# Designing an antibody Fv against T cell receptor beta variable 6-2

Target, T cell receptor beta variable 6-2: MSLGLLCCGAFSLLWAGPVNAGVTQTPKFRVLKTGQSMTLLCAQDMNHEYMYWYRQDPGMGLRLIHYSVGEGTTAKGEVPDGYNVSRLKKQNFLLGLESAAPSQTSVYFCASSY

Starting Fv: VH: QVQLQQSGAELSKPGASVKMSCKASGYTFTSYAMHWIKQRPGQGLEWIGYIRPSNGDTEYNQNFKDKATLTADKSSSTAYMELSSLTSEDSAVYYCARFSAAFDYWGQGTTLTVSS VL: DIQLTQSPSSLAVSAGDNVTMSCKSSQSLLDEDEEQNKLAWYQQKPGQSPKLLIYWGKYEASGVPDRFTGSGSGTDFTLTISRVQVEDLAIYYCHQSRDGHTFGGGTKLEIK

Computed backbone of the complex, before any changes:
């Protein structure tokens, strides 16, 4: 897990957290302009039913954005606003920012489980 | 279950305007942009534009900037497209579609016929 | 503007055949921020709305049979259908979302 470089002003900074065994995130680091669209990919090869997207911010710990209990399904987490998700295939859980905001500068983690 | 339900077929005369709807259910309407796609009979697909229901932002294909107007009503989870100054070239099936990484859900289409 | 050229415009095959069809882009579809090729494939059966088959060049959508495979990168993309079945009769469209949205002209697949 790492803190990324933060850009001031109209830019939002996204970090992909460390990759756990069998779970990958793409991209690992990006700087976005306010209003820019962006989609993160979480991929797992463990045949897990559950997939999760979290954000981690200084002093706030991990907060769940959205999760999925299986292919074709998604559900809101603690802080879903400003994000969308897609579980079009069991292995892949996408996190989308339709219009990036400065408040979405964060370290993002994905996870999977049985 | 995600569904996009479009309004019924329209028959219009040249020079008129038409407004068609796309009602979304089974997902958070304001989290996804709603796109519109045109398909003339026997022809391919042509992107018209999108609206972001959360803030009303729109983007249009240059070919449709003076033809189409996109709006959305958050309270009814419904997107609208108005086509103005109709000609026979506007006769087509019009689809609404939700975008994430691609157009993952499509409405059933609204057929517009413009005849004199 | 990014233009997509699909080939062939149509083809007819026997059930059980393997087929490939091509989508060529006038510009690279690789989005360097997302690290994905912004190319999708859709199937449109007669009288139906398009249905998503493949996103980002190679990822299968939910409910899509394994015989549908997307490949390629940059400017050259291929949809492969193994052991074509009668229900695969459709027009297949590629679509780019790298800069605006553009569809290819379609490839009509017929089963003899």
């Amino acid at each position: 897990m790492s803190l990324g470089l933060l850009c001031c002003g109209a830019f939002s900074l996204l970090w992909a957290g460390p990759v756990n065994a069998g779970v990958t995130q793409t991209p690992k680091f990006r700087v976005l302009k306010t209003g820019q669209s962006m989609t993160l990919l979480c991929a797992q090869d463990m045949n897990h039913e559950y997939m999760y997207w979290y954000r981690q911010d200084p002093g706030m710990g991990l907060r769940l954005i959205h999760y999925s209990v299986g292919e074709g399904t998604t559900a809101k987490g603690e802080v879903p606003d400003g994000y969308n998700v897609s579980r079009l295939k069991k292995q892949n859980f996408l996190l989308g920012l339709e219009s990036a905001a400065p408040s979405q500068t964060s370290v993002y983690f994905c996870a999977s489980s049985y | 279950q995600v569904q996009l339900q479009q309004s019924g077929a329209e028959l219009s005369k040249p020079g008129a305007s038409v407004k068609m709807s796309c009602k979304a259910s089974g997902y958070t309407f304001t989290s996804y942009a709603m796109h519109w796609i045109k398909q003339r009979p026997g022809q391919g697909l042509e992107w018209i534009g999108y609206i972001r229901p959360s803030n009303g932002d729109t983007e249009y294909n240059q070919n449709f900037k003076d033809k189409a107007t996109l709006t959305a009503d958050k309270s009814s989870s419904t997107a609208y497209m108005e086509l103005s100054s109709l000609t026979s070239e506007d006769s087509a099936v019009y689809y609404c579609a939700r975008f994430s990484a691609a157009f993952d859900y499509w409405g059933q289409g609204t057929t517009l016929t413009v005849s004199s | 503007d990014i233009q997509l050229t699909q080939s062939p415009s149509s083809l007819a095959v026997s059930a059980g055949d393997n087929v490939t069809m091509s989508c060529k882009s006038s510009q690279s579809l690789l989005d360097e921020d997302e690290e994905q090729n912004k190319l999708a494939w859709y199937q449109q059966k007669p009288g139906q709305s398009p249905k998503l088959l493949i996103y980002w060049g190679k990822y299968e959508a939910s409910g899509v049979p394994d015989r549908f495979t997307g490949s390629g990168s940059g400017t050259d993309f291929t949809l492969t259908i193994s052991r074509v079945q009668v229900e695969d009769l459709a027009i297949y469209y590629c679509h780019q979302s790298r800069d605006g949205h553009t569809f290819g002209g379609g490839t009509k697949l017929e089963i003899k």

The site was a sheet surface bordered by loops. The heavy chain lay near target Asn84, Ser86 and Glu98, while the light chain reached across target Thr39, Leu41 and Leu94 to the basic Arg30 and Lys89. Residues are numbered sequentially along each chain.

All complexes here were modelled, and every binding outcome is a prediction rather than a measurement. Each step mutated the parent, meaning the best design up to that point.

## 1. Light 33 and 60

With light Asp33→Tyr and Glu60→Asp, predicted binding was about unchanged. Tyr33 gave up a salt bridge to target Arg30 and a hydrogen bond to target Gln36, but packed against target Leu32, perhaps in compensation. Asp60, shorter but still acidic, preserved the salt bridge to target Lys89. The parent was kept.

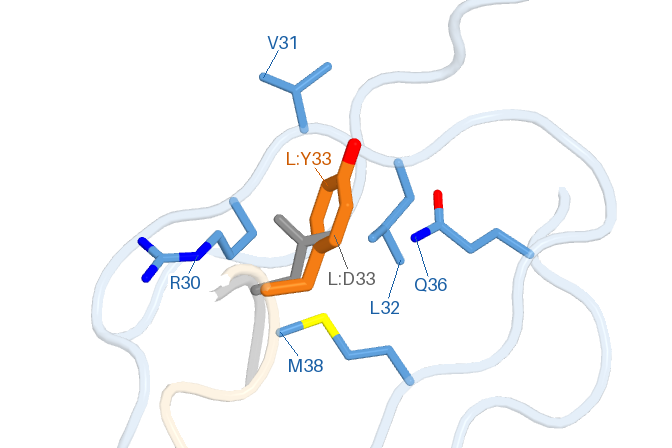
Light Asp33→Tyr near target Arg30, Leu32 and Gln36, with the old side chain gray, the new one orange and target residues blue. In every panel, a dashed line is a polar contact in that particular model; the text counts only contacts that most of the models share.

## 2. Heavy 33 and light 38

Heavy Ala33→Asn with light Lys38→Tyr was predicted to bind far more weakly. Ala33 had only grazed target Glu98, and Lys38 had made no lasting contact. The variant could not be placed reliably on the target, leaving the cause unclear. Both mutations were dropped.

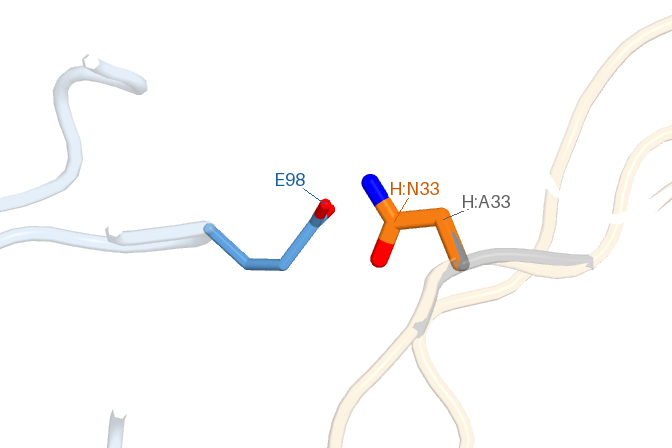
Heavy Ala33→Asn near target Glu98, overlaid on the parent's pose.

## 3. Heavy 52 and light 34

Heavy Arg52→Asn and light Glu34→Asp together made predicted binding much weaker, and were discarded. Arg52 had hydrogen-bonded to target Ser37 and the Glu98 backbone; Glu34 had lain against target Met38 and Thr39, bonding to the latter's backbone. The shorter replacements may have fallen out of reach, but no trustworthy complex emerged to show this.

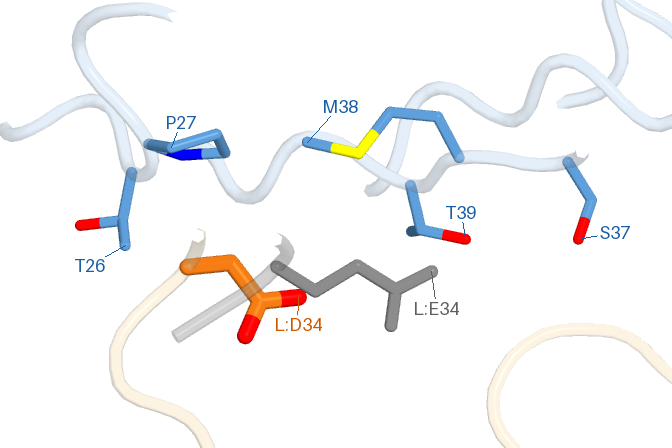
Light Glu34→Asp beside target Met38 and Thr39.

## 4. Heavy 32 and 104, light 36

The variant carrying heavy Tyr32→Gln, heavy Asp104→Leu and light Gln36→Tyr was predicted to bind more weakly. Gln32 still met target Asn84 but lacked tyrosine's hydrogen bond to the Val85 backbone. Leu104 stayed against target Leu88. Light Tyr36 added packing on target Thr26 and Leu41, while neighboring light Asp33 and Glu34 lost bonds to target Gln36 and Thr39. No single mutation could be blamed, and none was kept.

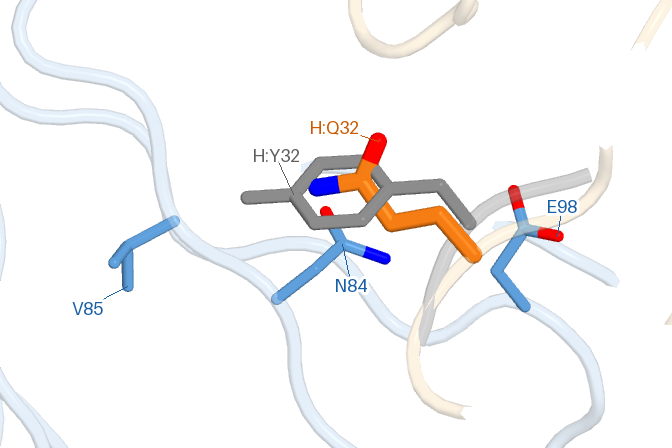
Heavy Tyr32→Gln near target Asn84 and Val85.

## 5. Heavy 32

Heavy Tyr32→Ala alone weakened predicted binding. The methyl group only brushed target Asn84 and Glu98, losing both the ring's packing on Asn84 and the bond to the Val85 backbone. Either loss could have mattered, and tyrosine stayed.

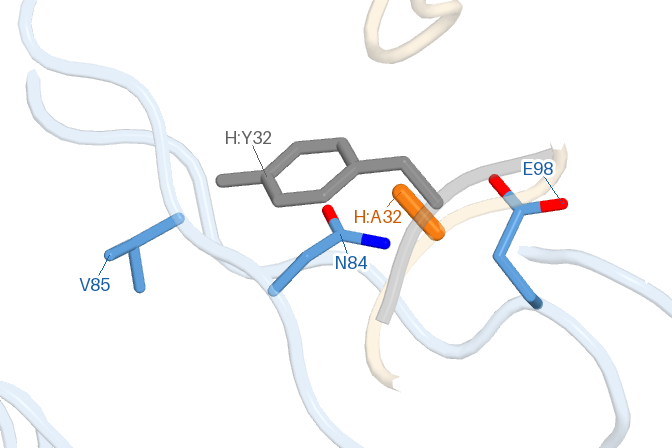
Heavy Tyr32→Ala near target Asn84, Val85 and Glu98.

## 6. Heavy 100

After heavy Ser100→Ile, the Fv was predicted to bind more tightly. Serine had offered a hydrogen bond to target Ser86; isoleucine instead packed across target Asn84, Val85, Ser86 and Leu94. Covering this partly nonpolar stretch of sheet with a branched hydrocarbon apparently outweighed losing that bond and the one from light Asp33 to target Gln36. This became the parent.

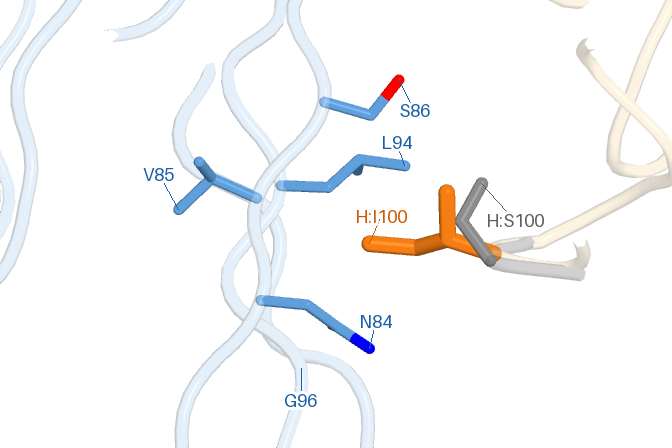
Heavy Ser100→Ile among target Asn84, Val85, Ser86 and Leu94.

## 7. Heavy 104

Heavy Asp104→Ala left predicted binding much the same. Alanine rested on target Leu88 as aspartate had, suggesting that this contact did not need the charge. Aspartate was retained.

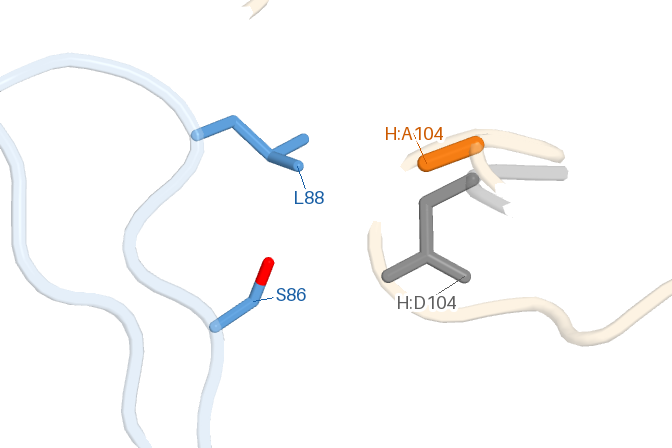
Heavy Asp104→Ala beside target Ser86 and Leu88.

## 8. Light 57

Light Gly57→Ala was predicted to bind about as well as the parent and was not adopted. Neither residue held a contact with the target. A salt bridge from heavy Arg52 to target Glu98 disappeared at no evident cost.

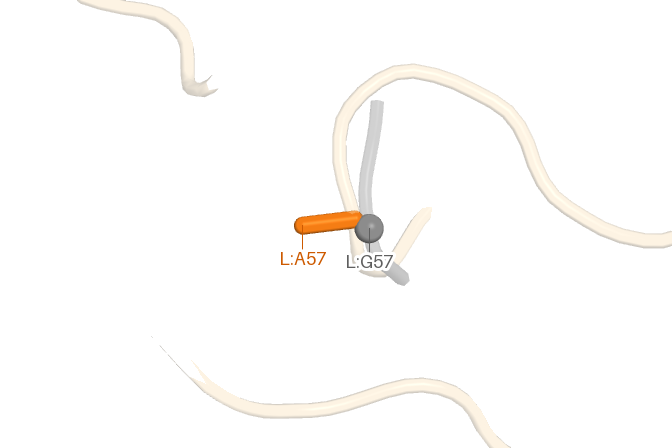
Light Gly57→Ala, with no target residue close enough to draw.

## 9. Heavy 31 and 32, light 61

Tighter binding was predicted for heavy Ser31→Gly, heavy Tyr32→Phe and light Ala61→Gly together. Gly31 kept its backbone hydrogen bond to target Asn84. Phe32 packed on Asn84 without bonding to Val85; given the glutamine and alanine results, the ring probably mattered more than the hydroxyl.

Gly61 lightly touched target Leu88 and now Lys89. Light Trp56 gained packing on target Leu41, while light Ser62 left target Glu71 and light Glu34 stopped packing on Thr39. The gain could not be assigned to one mutation, and all three were carried forward.

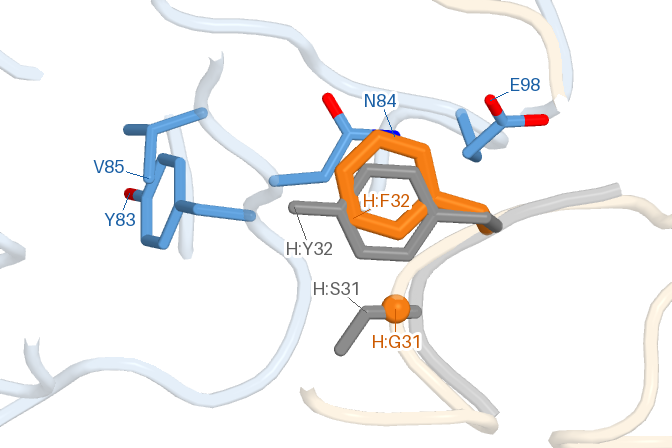
Heavy Tyr32→Phe and Ser31→Gly near target Asn84 and Val85.

## 10. Light 30 and 98

Light Leu30→Tyr plus light Arg98→Tyr was predicted to bind more tightly and became the parent. Neither position touched the target consistently, before or after. Light Asp33 regained its bond to target Gln36, and light Trp56 lost its packing on Leu41. The tyrosines may have helped shape the loops, but the contacts did not explain the gain.

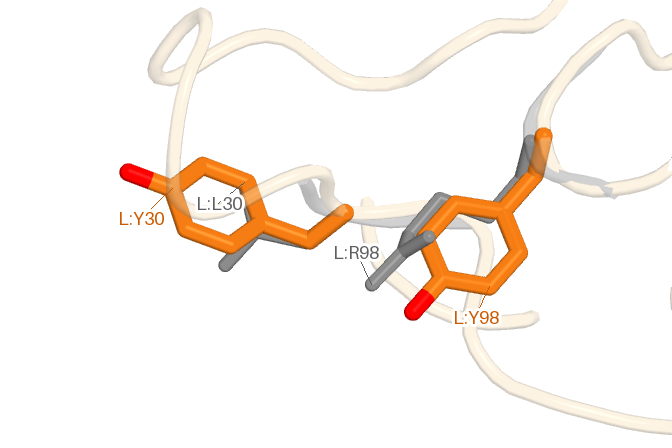
Light Leu30→Tyr and Arg98→Tyr, with no target residue within drawing range.

## 11. Heavy 33

Heavy Ala33→Ser made no appreciable difference to predicted binding. By now this position hydrogen-bonded to target Glu98 through its backbone, which either residue could do. The hydroxyl added no contact, and alanine stayed.

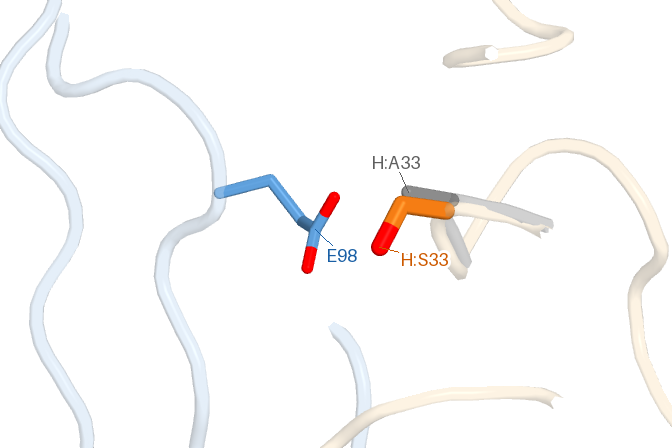
Heavy Ala33→Ser beside target Glu98.

## 12. Heavy 99

With heavy Phe99→Asp, the Fv was predicted to bind more weakly. The ring had skimmed target Asn84 and Glu98, whereas aspartate held no contact. Heavy Ile100 traded packing on target Thr39 for a backbone hydrogen bond, and contacts with target Lys76 and Gln36 were lost. The ring may have supported its loop, or the new acid may have repelled Glu98. Phenylalanine remained.

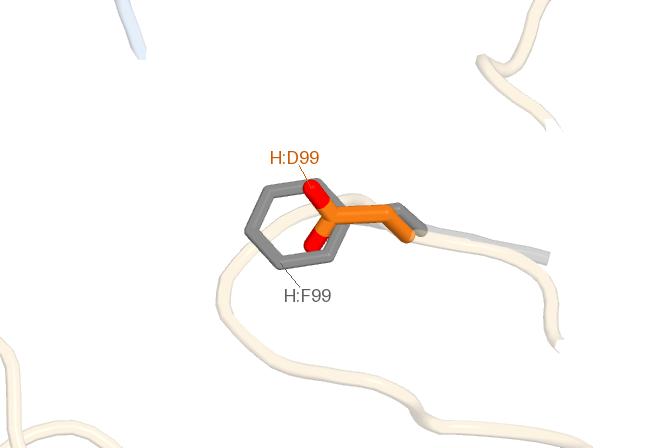
Heavy Phe99→Asp, with no target residue near enough to show.

## 13. Light 61

Predicted binding fell sharply with light Gly61→Asn, which was rejected. Both residues only grazed target Leu88 and Lys89. Light Glu60 stopped packing on Lys89, light Asp33 lost its bond to Gln36, and light Ser62 exchanged packing on Leu88 for a backbone bond to it and contacts with Glu71. The larger side chain may have distorted this segment, though these shifts hardly accounted for so large a drop.

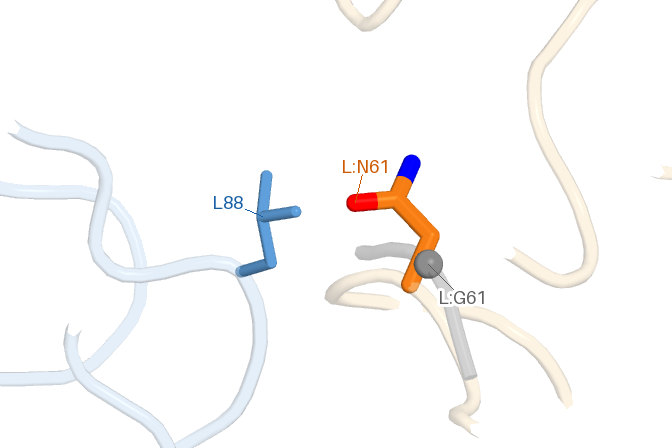
Light Gly61→Asn beside target Leu88.

## 14. Heavy 101 and light 60

Heavy Ala101→Thr combined with light Glu60→Tyr was predicted to bind far more weakly. Thr101 pressed more closely on target Thr39 and Leu94, but heavy Ile100 lost Leu94, suggesting crowding. Tyr60 lay against target Lys89 without being able to form the salt bridge. Either could have been responsible, and neither was kept.

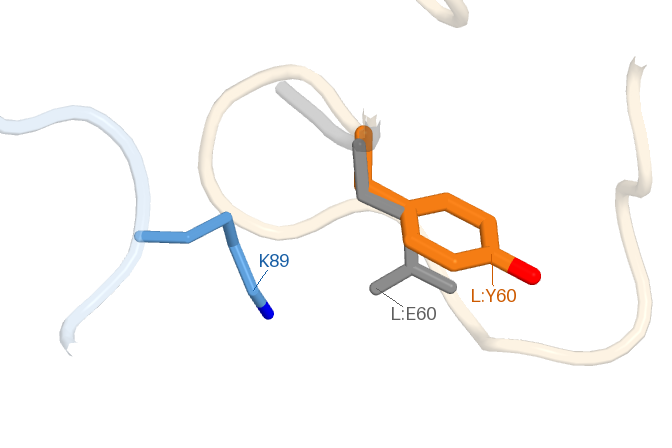
Light Glu60→Tyr beside target Lys89.

## 15. Heavy 98 and light 34

Much weaker binding was predicted for heavy Arg98→Tyr with light Glu34→Pro, so the parent stood. Arg98 had just reached target Val85 and Ser86. Glu34 had packed on target Met38 and bonded to the Thr39 backbone. Proline lacks a polar side chain and restricts loop shape, but without a dependable model of the complex this explanation remained a guess.

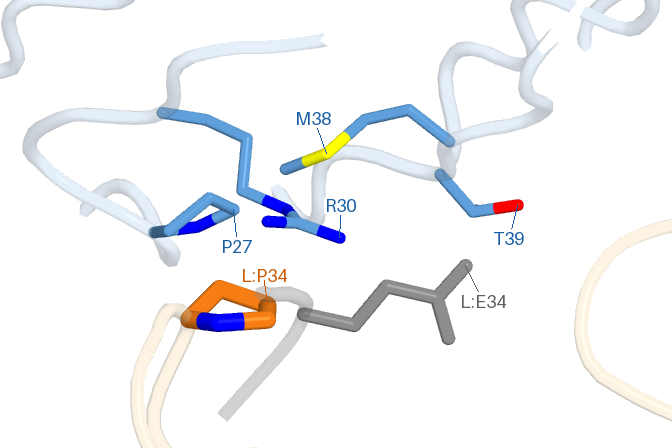
Light Glu34→Pro near target Met38 and Thr39.

## 16. Heavy 52, light 59 and 60

Heavy Arg52→Tyr, light Tyr59→Asn and light Glu60→Asn gave a variant predicted to bind far more weakly. Tyr52 packed on target Glu98 and Ser99, but heavy positions 52 and 33 both lost their bonds to Glu98. Asn59 gave up packing on target Leu41, and Asn60 the salt bridge to Lys89. New light-chain contacts with target Leu41, Leu88 and Asn92 evidently did not compensate, and all three mutations were dropped.

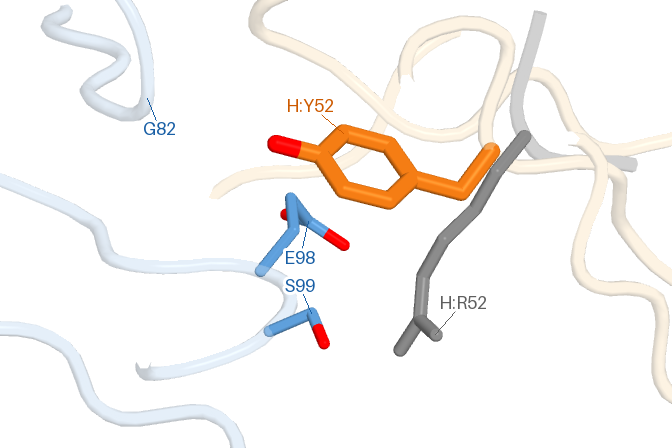
Heavy Arg52→Tyr near target Glu98 and Ser99.

## The resulting design

Final Fv: VH: QVQLQQSGAELSKPGASVKMSCKASGYTFTGFAMHWIKQRPGQGLEWIGYIRPSNGDTEYNQNFKDKATLTADKSSSTAYMELSSLTSEDSAVYYCARFIAAFDYWGQGTTLTVSS VL: DIQLTQSPSSLAVSAGDNVTMSCKSSQSLYDEDEEQNKLAWYQQKPGQSPKLLIYWGKYEGSGVPDRFTGSGSGTDFTLTISRVQVEDLAIYYCHQSYDGHTFGGGTKLEIK

The best design came from step 10 and carried heavy Ser31→Gly, Tyr32→Phe and Ser100→Ile with light Leu30→Tyr, Ala61→Gly and Arg98→Tyr. It was predicted to bind far more tightly than the starting Fv, with a confidently modelled interface.

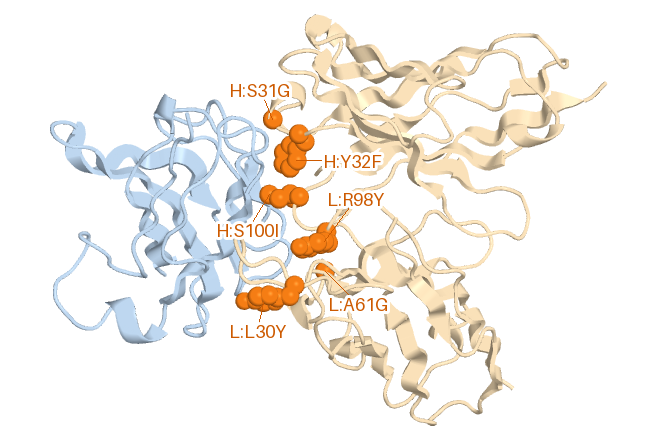
The final complex, with the target pale blue, the binder pale orange and side chains differing from the start as orange spheres.

## What the target wants from a binder

The predictions favored nonpolar cover of the central sheet. The clearest case was a branched hydrophobic residue at heavy 100, spanning target Thr39, Asn84 to Ser86 and Leu94. They also favored an aromatic ring at heavy 32 against target Asn84, and retaining heavy Phe99. Light Tyr55, Trp56 and Tyr59 covered target Leu88, Leu94, Thr39 and Leu41, although none was tested alone.

Around the rim, the models favored an acid at light 60 for target Lys89, light Glu34 for Met38 and Thr39, and heavy Arg52 for the Glu98 backbone. That evidence came entirely from combined mutations, as did the support for tyrosines at light 30 and 98. Heavy 104 tolerated alanine, and heavy 33 serine.

The predictions argued against removing the ring at heavy 32, placing an acid at heavy 99, or replacing the small residue at light 61 with asparagine. They also cautioned against trading the rim's polar contacts for extra packing.